# Side-chain recognition in a minibinder designed against beta-microseminoprotein

The target was a beta-microseminoprotein from the fish group Euteleosteomorpha, and the binder was a miniprotein of 71 residues. Every structure and binding outcome described here came from computation rather than experiment.

Target sequence: MRSLALAVALGAMLPLIHAYCWMKEPIGDMKQCLYDKDGTWHAIGSSWRTSDCMDCGCNDNGAMDCCTAFGIPTNIPDDCMKEFDQKACKFNVFKKNDRSIPCHALGYSGK

Starting design: DQEELFRKGLRLFKEYVRENAGDPEVRRMAQELREALENDDNQGFAEIAIKYSGMSMAELYQARDDILDNA

Predicted structure:
């Protein structure tokens, strides 16, 4: 299901949460964590930023925890908009008519 | 405000489900989302939204802006 309408509907219904987080239990007695989405292995005690903008850590017991790396601007003025910067893993807020003019969101949720 | 966003999103979601009700995957999605909402499971809702949209959390939060875009 790859409909723009579905994405807009689900995005609008999505709650503002401080972070979307999950934890994966250790794989047997392996001393590494596997990030399933990209197939990469990570050492015990390491932390990394994923290409889908998650901050992950591999705990001492081999459990992996991941949380979103960005905050969500809220209460954006009507003449402003937000745009996600995938490289920086953050939302930028600026004037709808001139992207070079930054705006201040009236609130943020998360990082 | 979040309540207004949710109401508009729910309206659009119900239209999507109605238009695609013949697809068993769409019916499964609707059931999973309803259960998450009934249980106040915000993390579960996010997981289901990612699963069925194929979009990241950032992309979903970006996509929501289109619901408020009025000509």
């Amino acid at each position: 299901m790859r409909s723009l309408a579905l994405a807009v509907a689900l995005g609008a219904m999505l709650p503002l949460i401080h972070a979307y987080c999950w934890m994966k239990e250790p794989i047997g007695d392996m001393k590494q964590c596997l990030y399933d989405k990209d197939g990469t292995w990570h050492a015990i005690g390491s932390s990394w930023r994923t290409s889908d903008c998650m901050d992950c850590g591999c705990n001492d017991n081999g459990a992996m925890d991941c949380c979103t790396a960005f905050g969500i601007p809220t209460n954006i003025p009507d003449d402003c908009m937000k745009e996600f910067d995938q490289k920086a893993c953050k939302f930028n807020v600026f004037k709808k008519n001139d992207r070079s003019i930054p705006c201040h969101a009236l609130g943020y949720s998360g990082k | 405000d979040q309540e207004e966003l949710f109401r508009k999103g729910l309206r659009l979601f119900k239209e999507y489900v109605r238009e695609n009700a013949g697809d068993p995957e769409v019916r499964r999605m609707a059931q999973e989302l309803r259960e998450a909402l009934e249980n106040d499971d915000n993390q579960g809702f996010a997981e289901i939204a990612i699963k069925y949209s194929g979009m990241s959390m950032a992309e979903l939060y970006q996509a929501r802006d289109d619901i408020l875009d009025n000509a």

The starting design used four helices to hold the target's hydrophobic N-terminal segment and nearby strands. Binder F13, Y16 and M29 lay against target L6, while F45 covered target M13, L14 and P15. Binder Q43 hydrogen-bonded to the target backbone at A19 and C21. The fourth helix set M57, L60 and Y61 against target L14, and its D65 formed a salt bridge with target K82. Each candidate introduced replacements into the best design so far and was compared with it.

1. Q2E/M57P was computed to be strongly unfavorable, and no reliable bound arrangement emerged. Binder Q2 had rested on target L16, while M57 had reached target L14, Y20 and T68. Proline lacks both methionine's reach and a backbone amide hydrogen, so it may have removed packing and disturbed the fourth helix.

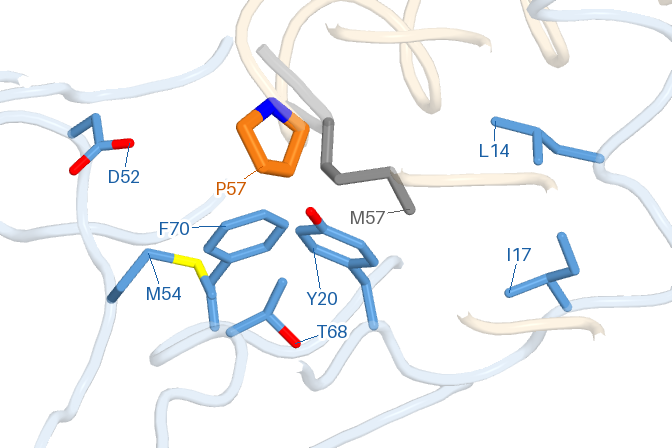
M57P near target L14, Y20 and T68, with the old side chain in gray, the new one in orange and target residues in blue. Dashes in these pictures mark polar contacts in a single prediction; a bond that most other predictions lack is treated as absent in the text.

2. M57P/D65S was also computed to be very unfavorable. Besides placing proline at 57, it removed the binder carboxylate that had paired with target K82. The complex could not be modelled with confidence. The shared proline was a plausible cause in both candidates, although it was never tested alone.

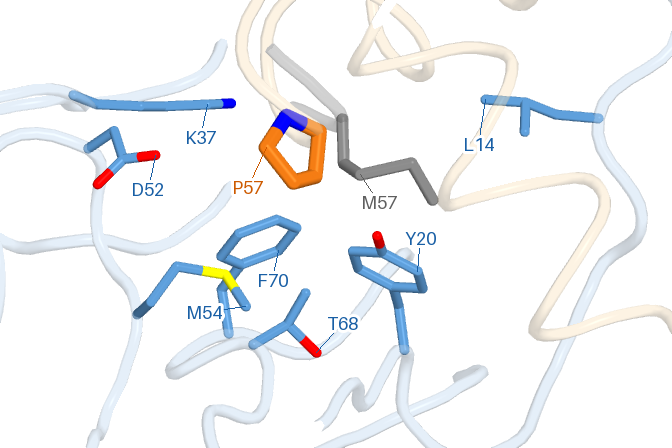
M57P with target L14, Y20, T68 and F70.

3. For Y16F/D65S, the computed effect was unfavorable. Binder F16 kept tyrosine's contacts with target M1 and L6, and S65 still touched target K82, but the salt bridge was gone. So was the hydrogen bond from the binder's Y61 backbone to K82. New hydrogen bonds near the target's N-terminus apparently did not compensate.

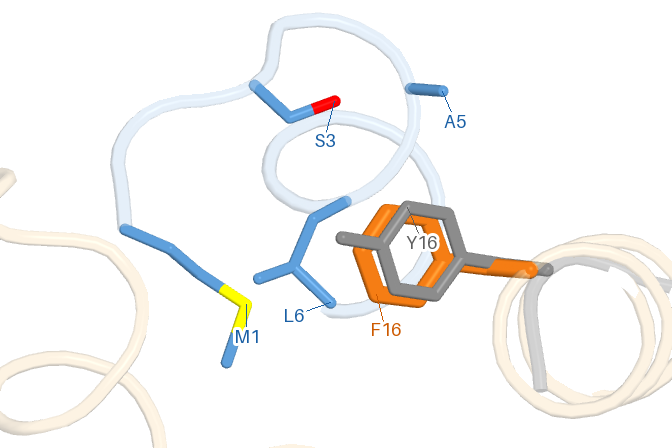
Y16F beside target M1, S3 and L6.

4. A46I/D65S was computed to be unfavorable. The larger binder I46 reached target P15 as well as Y20, but neighboring F45 lost P15, N42 lost target I17, and Q43 lost its bond to target A19. This suggested crowding along the third helix. Binder S65 hydrogen-bonded to target K82, though it could offer no opposite charge.

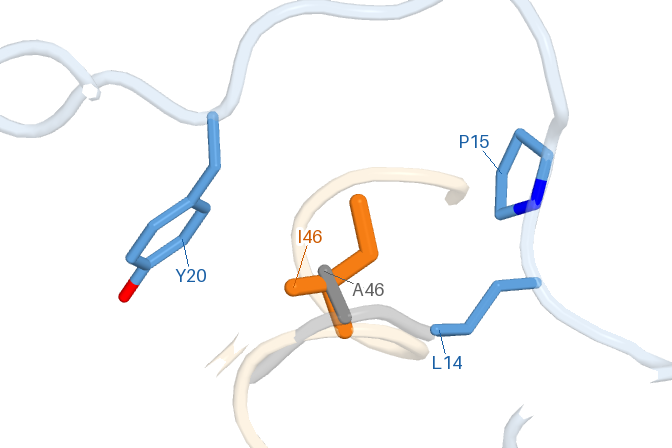
A46I among target L14, P15 and Y20.

5. The pair Y16S/N42S was computed to be highly unfavorable, leaving the binder's placement uncertain. Binder Y16 had covered target M1 and L6, and N42 had met target P15 and I17. Small, polar serines would probably shield both nonpolar patches poorly.

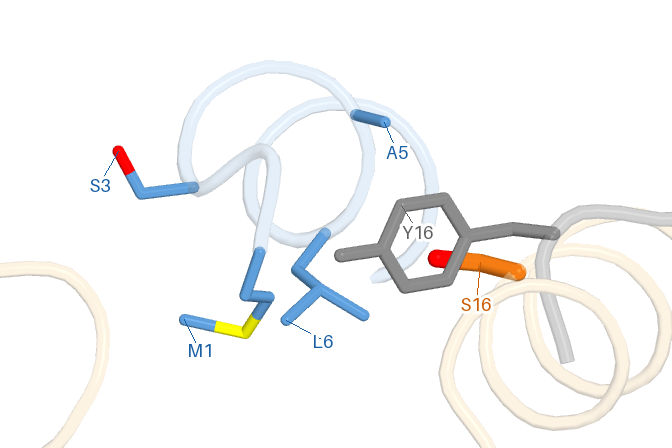
Y16S with target M1, A5 and L6.

6. With Y52G/A58S, the computed change was strongly unfavorable, and no dependable complex was obtained. Glycine removed the binder ring that had touched target M1 and may have loosened the third helix. Serine added a hydroxyl where binder A58 had faced the nonpolar rings of target F70 and F84. Either could have contributed.

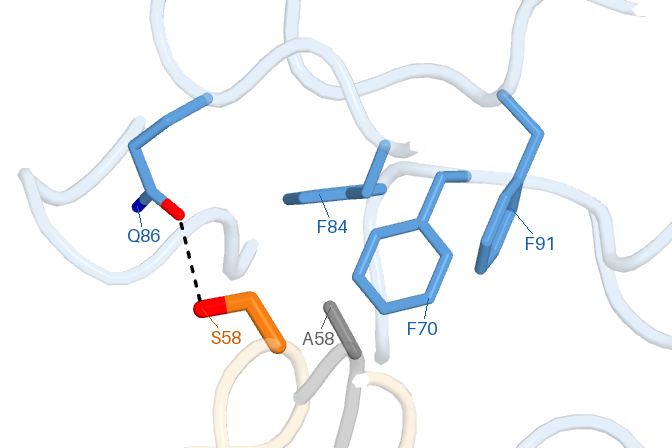
A58S near target F70, F84 and F91.

7. Y16F/I50M was computed to be favorable and became the best design so far. Binder F16 retained target M1 and L6, and M50, like isoleucine, lay on target Y20. Elsewhere, binder L60 gained target G11, and Y61 gained target L16 and a hydrogen bond to the I17 backbone, while A46 eased away from Y20. Flexible methionine may have let the interface settle. Since Y16F also appeared in candidate 3, the differing outcomes pointed to I50M, the retention of D65, or both.

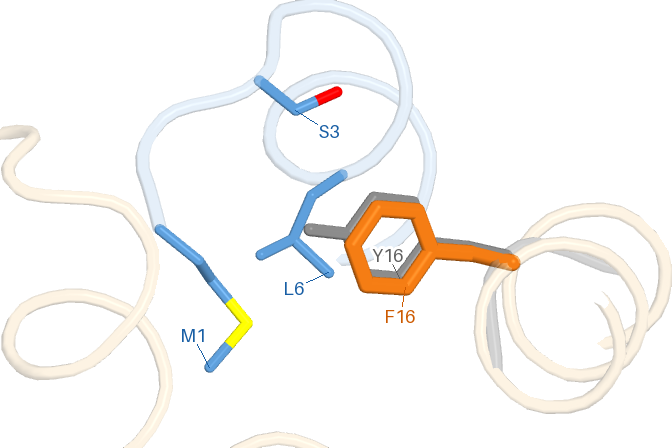
Y16F next to target M1, S3 and L6.

8. Added to this new background, Q2E/A46I was computed to be very unfavorable. Binder Q2 had contacted target L16, whereas A46 had only grazed target L14, I17 and Y20. No trustworthy model showed where the new side chains went. As in candidate 4, a branched residue at 46 may have been too bulky.

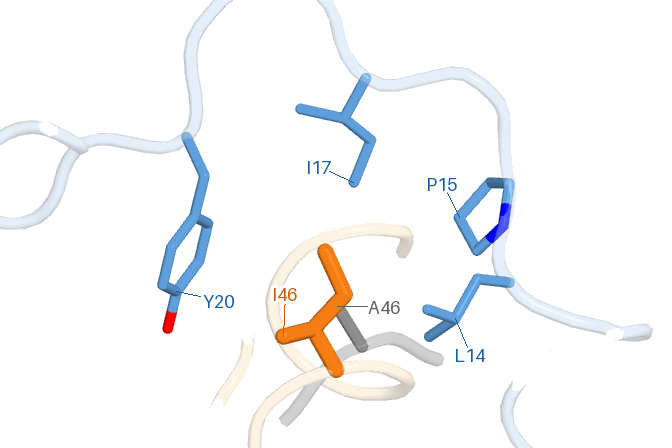
A46I with target L14, P15, I17 and Y20.

9. G9A/L60A was computed to be strongly unfavorable and gave no well-defined binding mode. Binder G9 had lain just within reach of target A9, A12 and M13, perhaps leaving little room for a methyl group. Shortening binder L60 probably opened a cavity against target A7, G11 and L14.

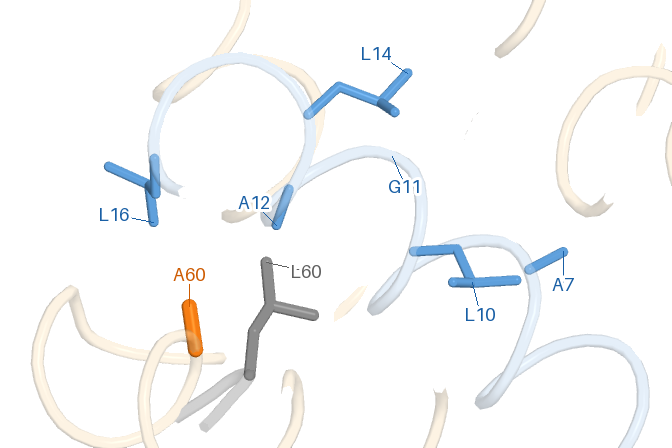
L60A facing target A7, G11 and L14.

10. For V26W/M55V, the computed result was highly unfavorable. Binder V26 had touched target M1, but tryptophan merely brushed target L6, and binder F16 and E25 lost M1 too. Binder V55 kept methionine's contact with target A7. The large indole may have displaced the target's N-terminus, a loss that new contacts from binder S53 and Q62 apparently failed to offset.

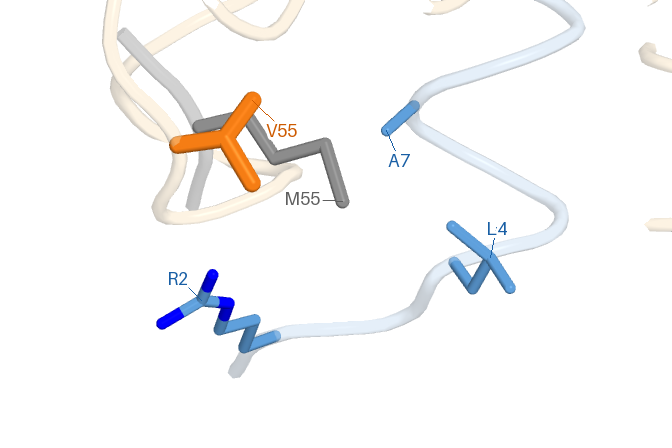
M55V near target R2, L4 and A7.

11. Q2E/F13L was computed to be unfavorable. Binder E2 still rested on target L16. Leucine at binder position 13 retained target L10 and M13 but no longer reached L6, suggesting that the ring had been needed to span the patch. Binder L33 picked up target L10, among other gains, while N42 and M57 lost target I17 and F45 lost target P15.

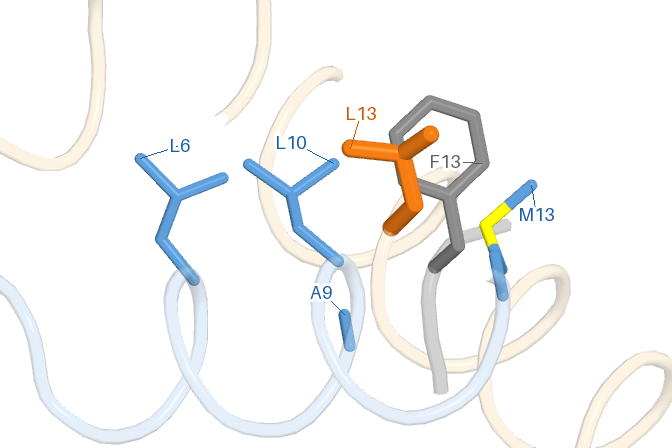
F13L against target L6, L10 and M13.

12. Q2E/L68E was computed to be favorable, and both replacements were carried forward. Binder E2 kept its contact with target L16, neither residue at binder position 68 touched the target consistently, and binder F16 gained target S3. These contacts did not readily explain the improvement. Q2E was evidently tolerated here, which shifted suspicion toward its partners in candidates 1, 8 and 11.

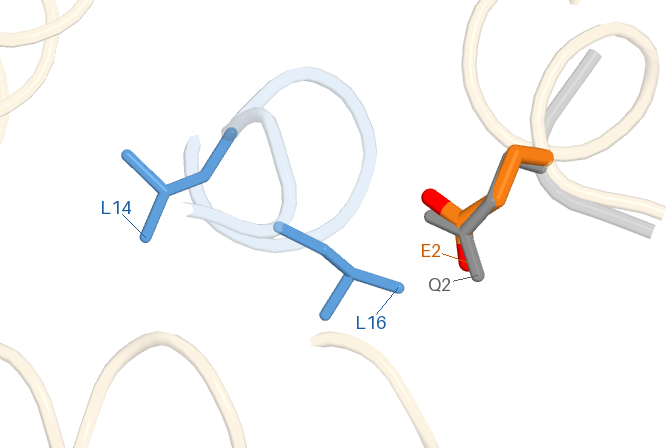
Q2E beside target L14 and L16.

13. The computed effect of E47M/L60S was strongly unfavorable, with no credible bound structure. Binder E47 had lain against target Y20, and L60 against target G11 and L14. Methionine could in principle suit an aromatic neighbor, so the loss of leucine's hydrophobic bulk seemed the likelier cause, consistent with candidate 9.

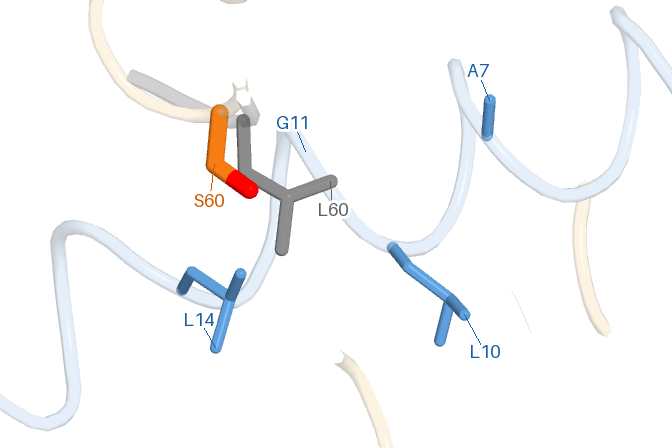
L60S with target L10, G11 and L14.

14. F13Y/A49M was computed to be very unfavorable, and the binder could not be positioned reliably. Binder F13 and A49 had both contacted target L10, with F13 also covering target L6 and M13. A hydroxyl in this nonpolar patch might have lacked a partner, and the longer methionine might have overfilled it.

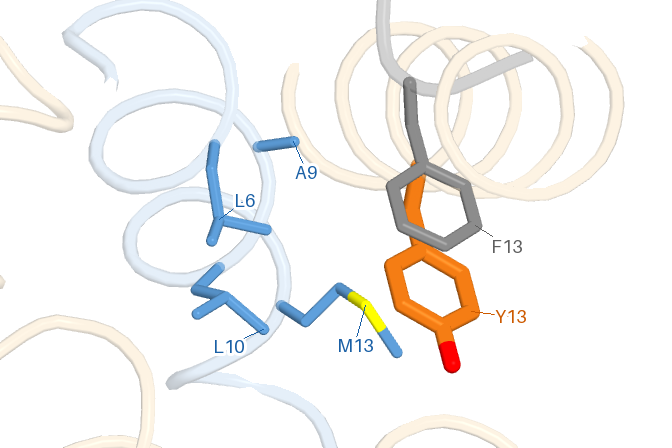
F13Y among target L6, L10 and M13.

15. L10N/G54A was computed to be highly unfavorable and left the complex poorly defined. The binder's L10 had lain on target M13, a surface that polar asparagine would be expected to suit less well. Binder G54 had only skirted target R2, but its loop may have needed a backbone conformation that alanine adopts less easily.

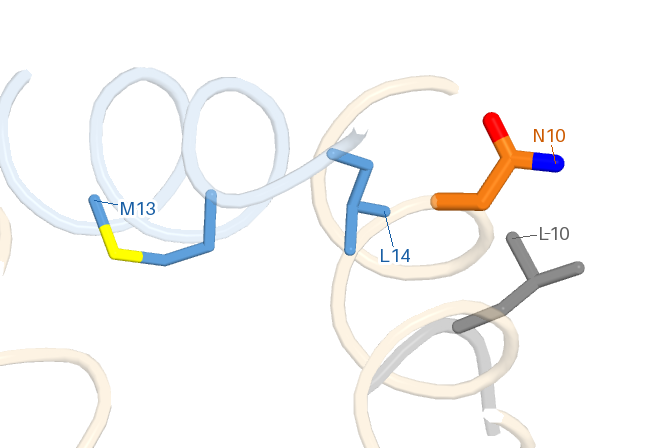
L10N near target M13 and L14.

16. For E25A/L60Y, the computed outcome was strongly unfavorable, without a convincing model of the complex. Alanine shortened the binder side chain that had met target M1, and tyrosine put a large ring where binder L60 had fitted against target G11 and L14. Together with the alanine and serine variants, this suggested a leucine-sized space, although each had come with another replacement.

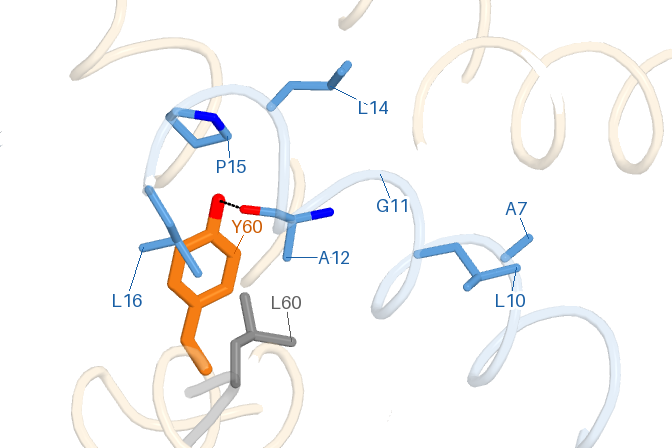
L60Y with target A7, G11 and L14.

The best design overall was candidate 12, which carried Q2E/Y16F/I50M/L68E. Its predicted binding was far more favorable than that of the starting design, and its interface was modelled with confidence.

Final design: DEEELFRKGLRLFKEFVRENAGDPEVRRMAQELREALENDDNQGFAEIAMKYSGMSMAELYQARDDIEDNA

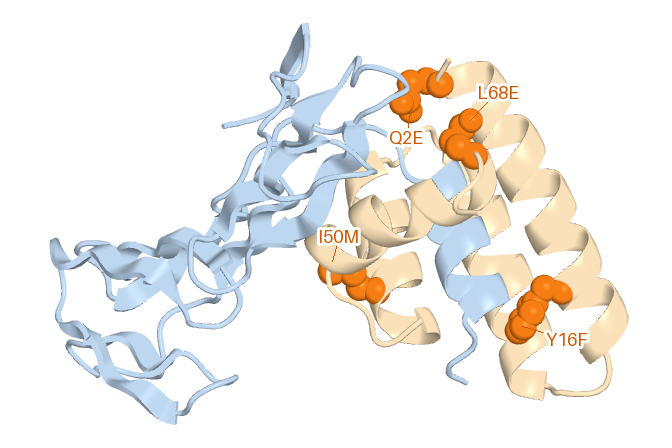
The whole final complex, with the target in pale blue, the binder in pale orange and side chains that differ from the start as orange spheres.

The predictions favored a binder that enclosed the target's N-terminal segment with closely fitted nonpolar side chains. These included phenylalanines at binder positions 13 and 16, spanning target M1, L6, L10 and M13, and leucines at 10 and 60, facing target M13 and L14 respectively. Methionines at 50 and 57 lay on target Y20, while F45 and Y61 added aromatic cover around target L14. Binder Q43, Y61, Q62 and R64 supplied hydrogen bonds to the target backbone, and D65 provided a negative charge for target K82.

Because replacements came in pairs, the cautions for individual positions remained inferences. The predictions argued against proline at binder position 57, added bulk at 26, 46 or 49, leucine or tyrosine at 13, and departures from leucine at 60. They also discouraged small polar residues on the hydrophobic patches and loss of the charge at 65. Overall, they favored conservative changes that preserved both the nonpolar fit and the polar anchors.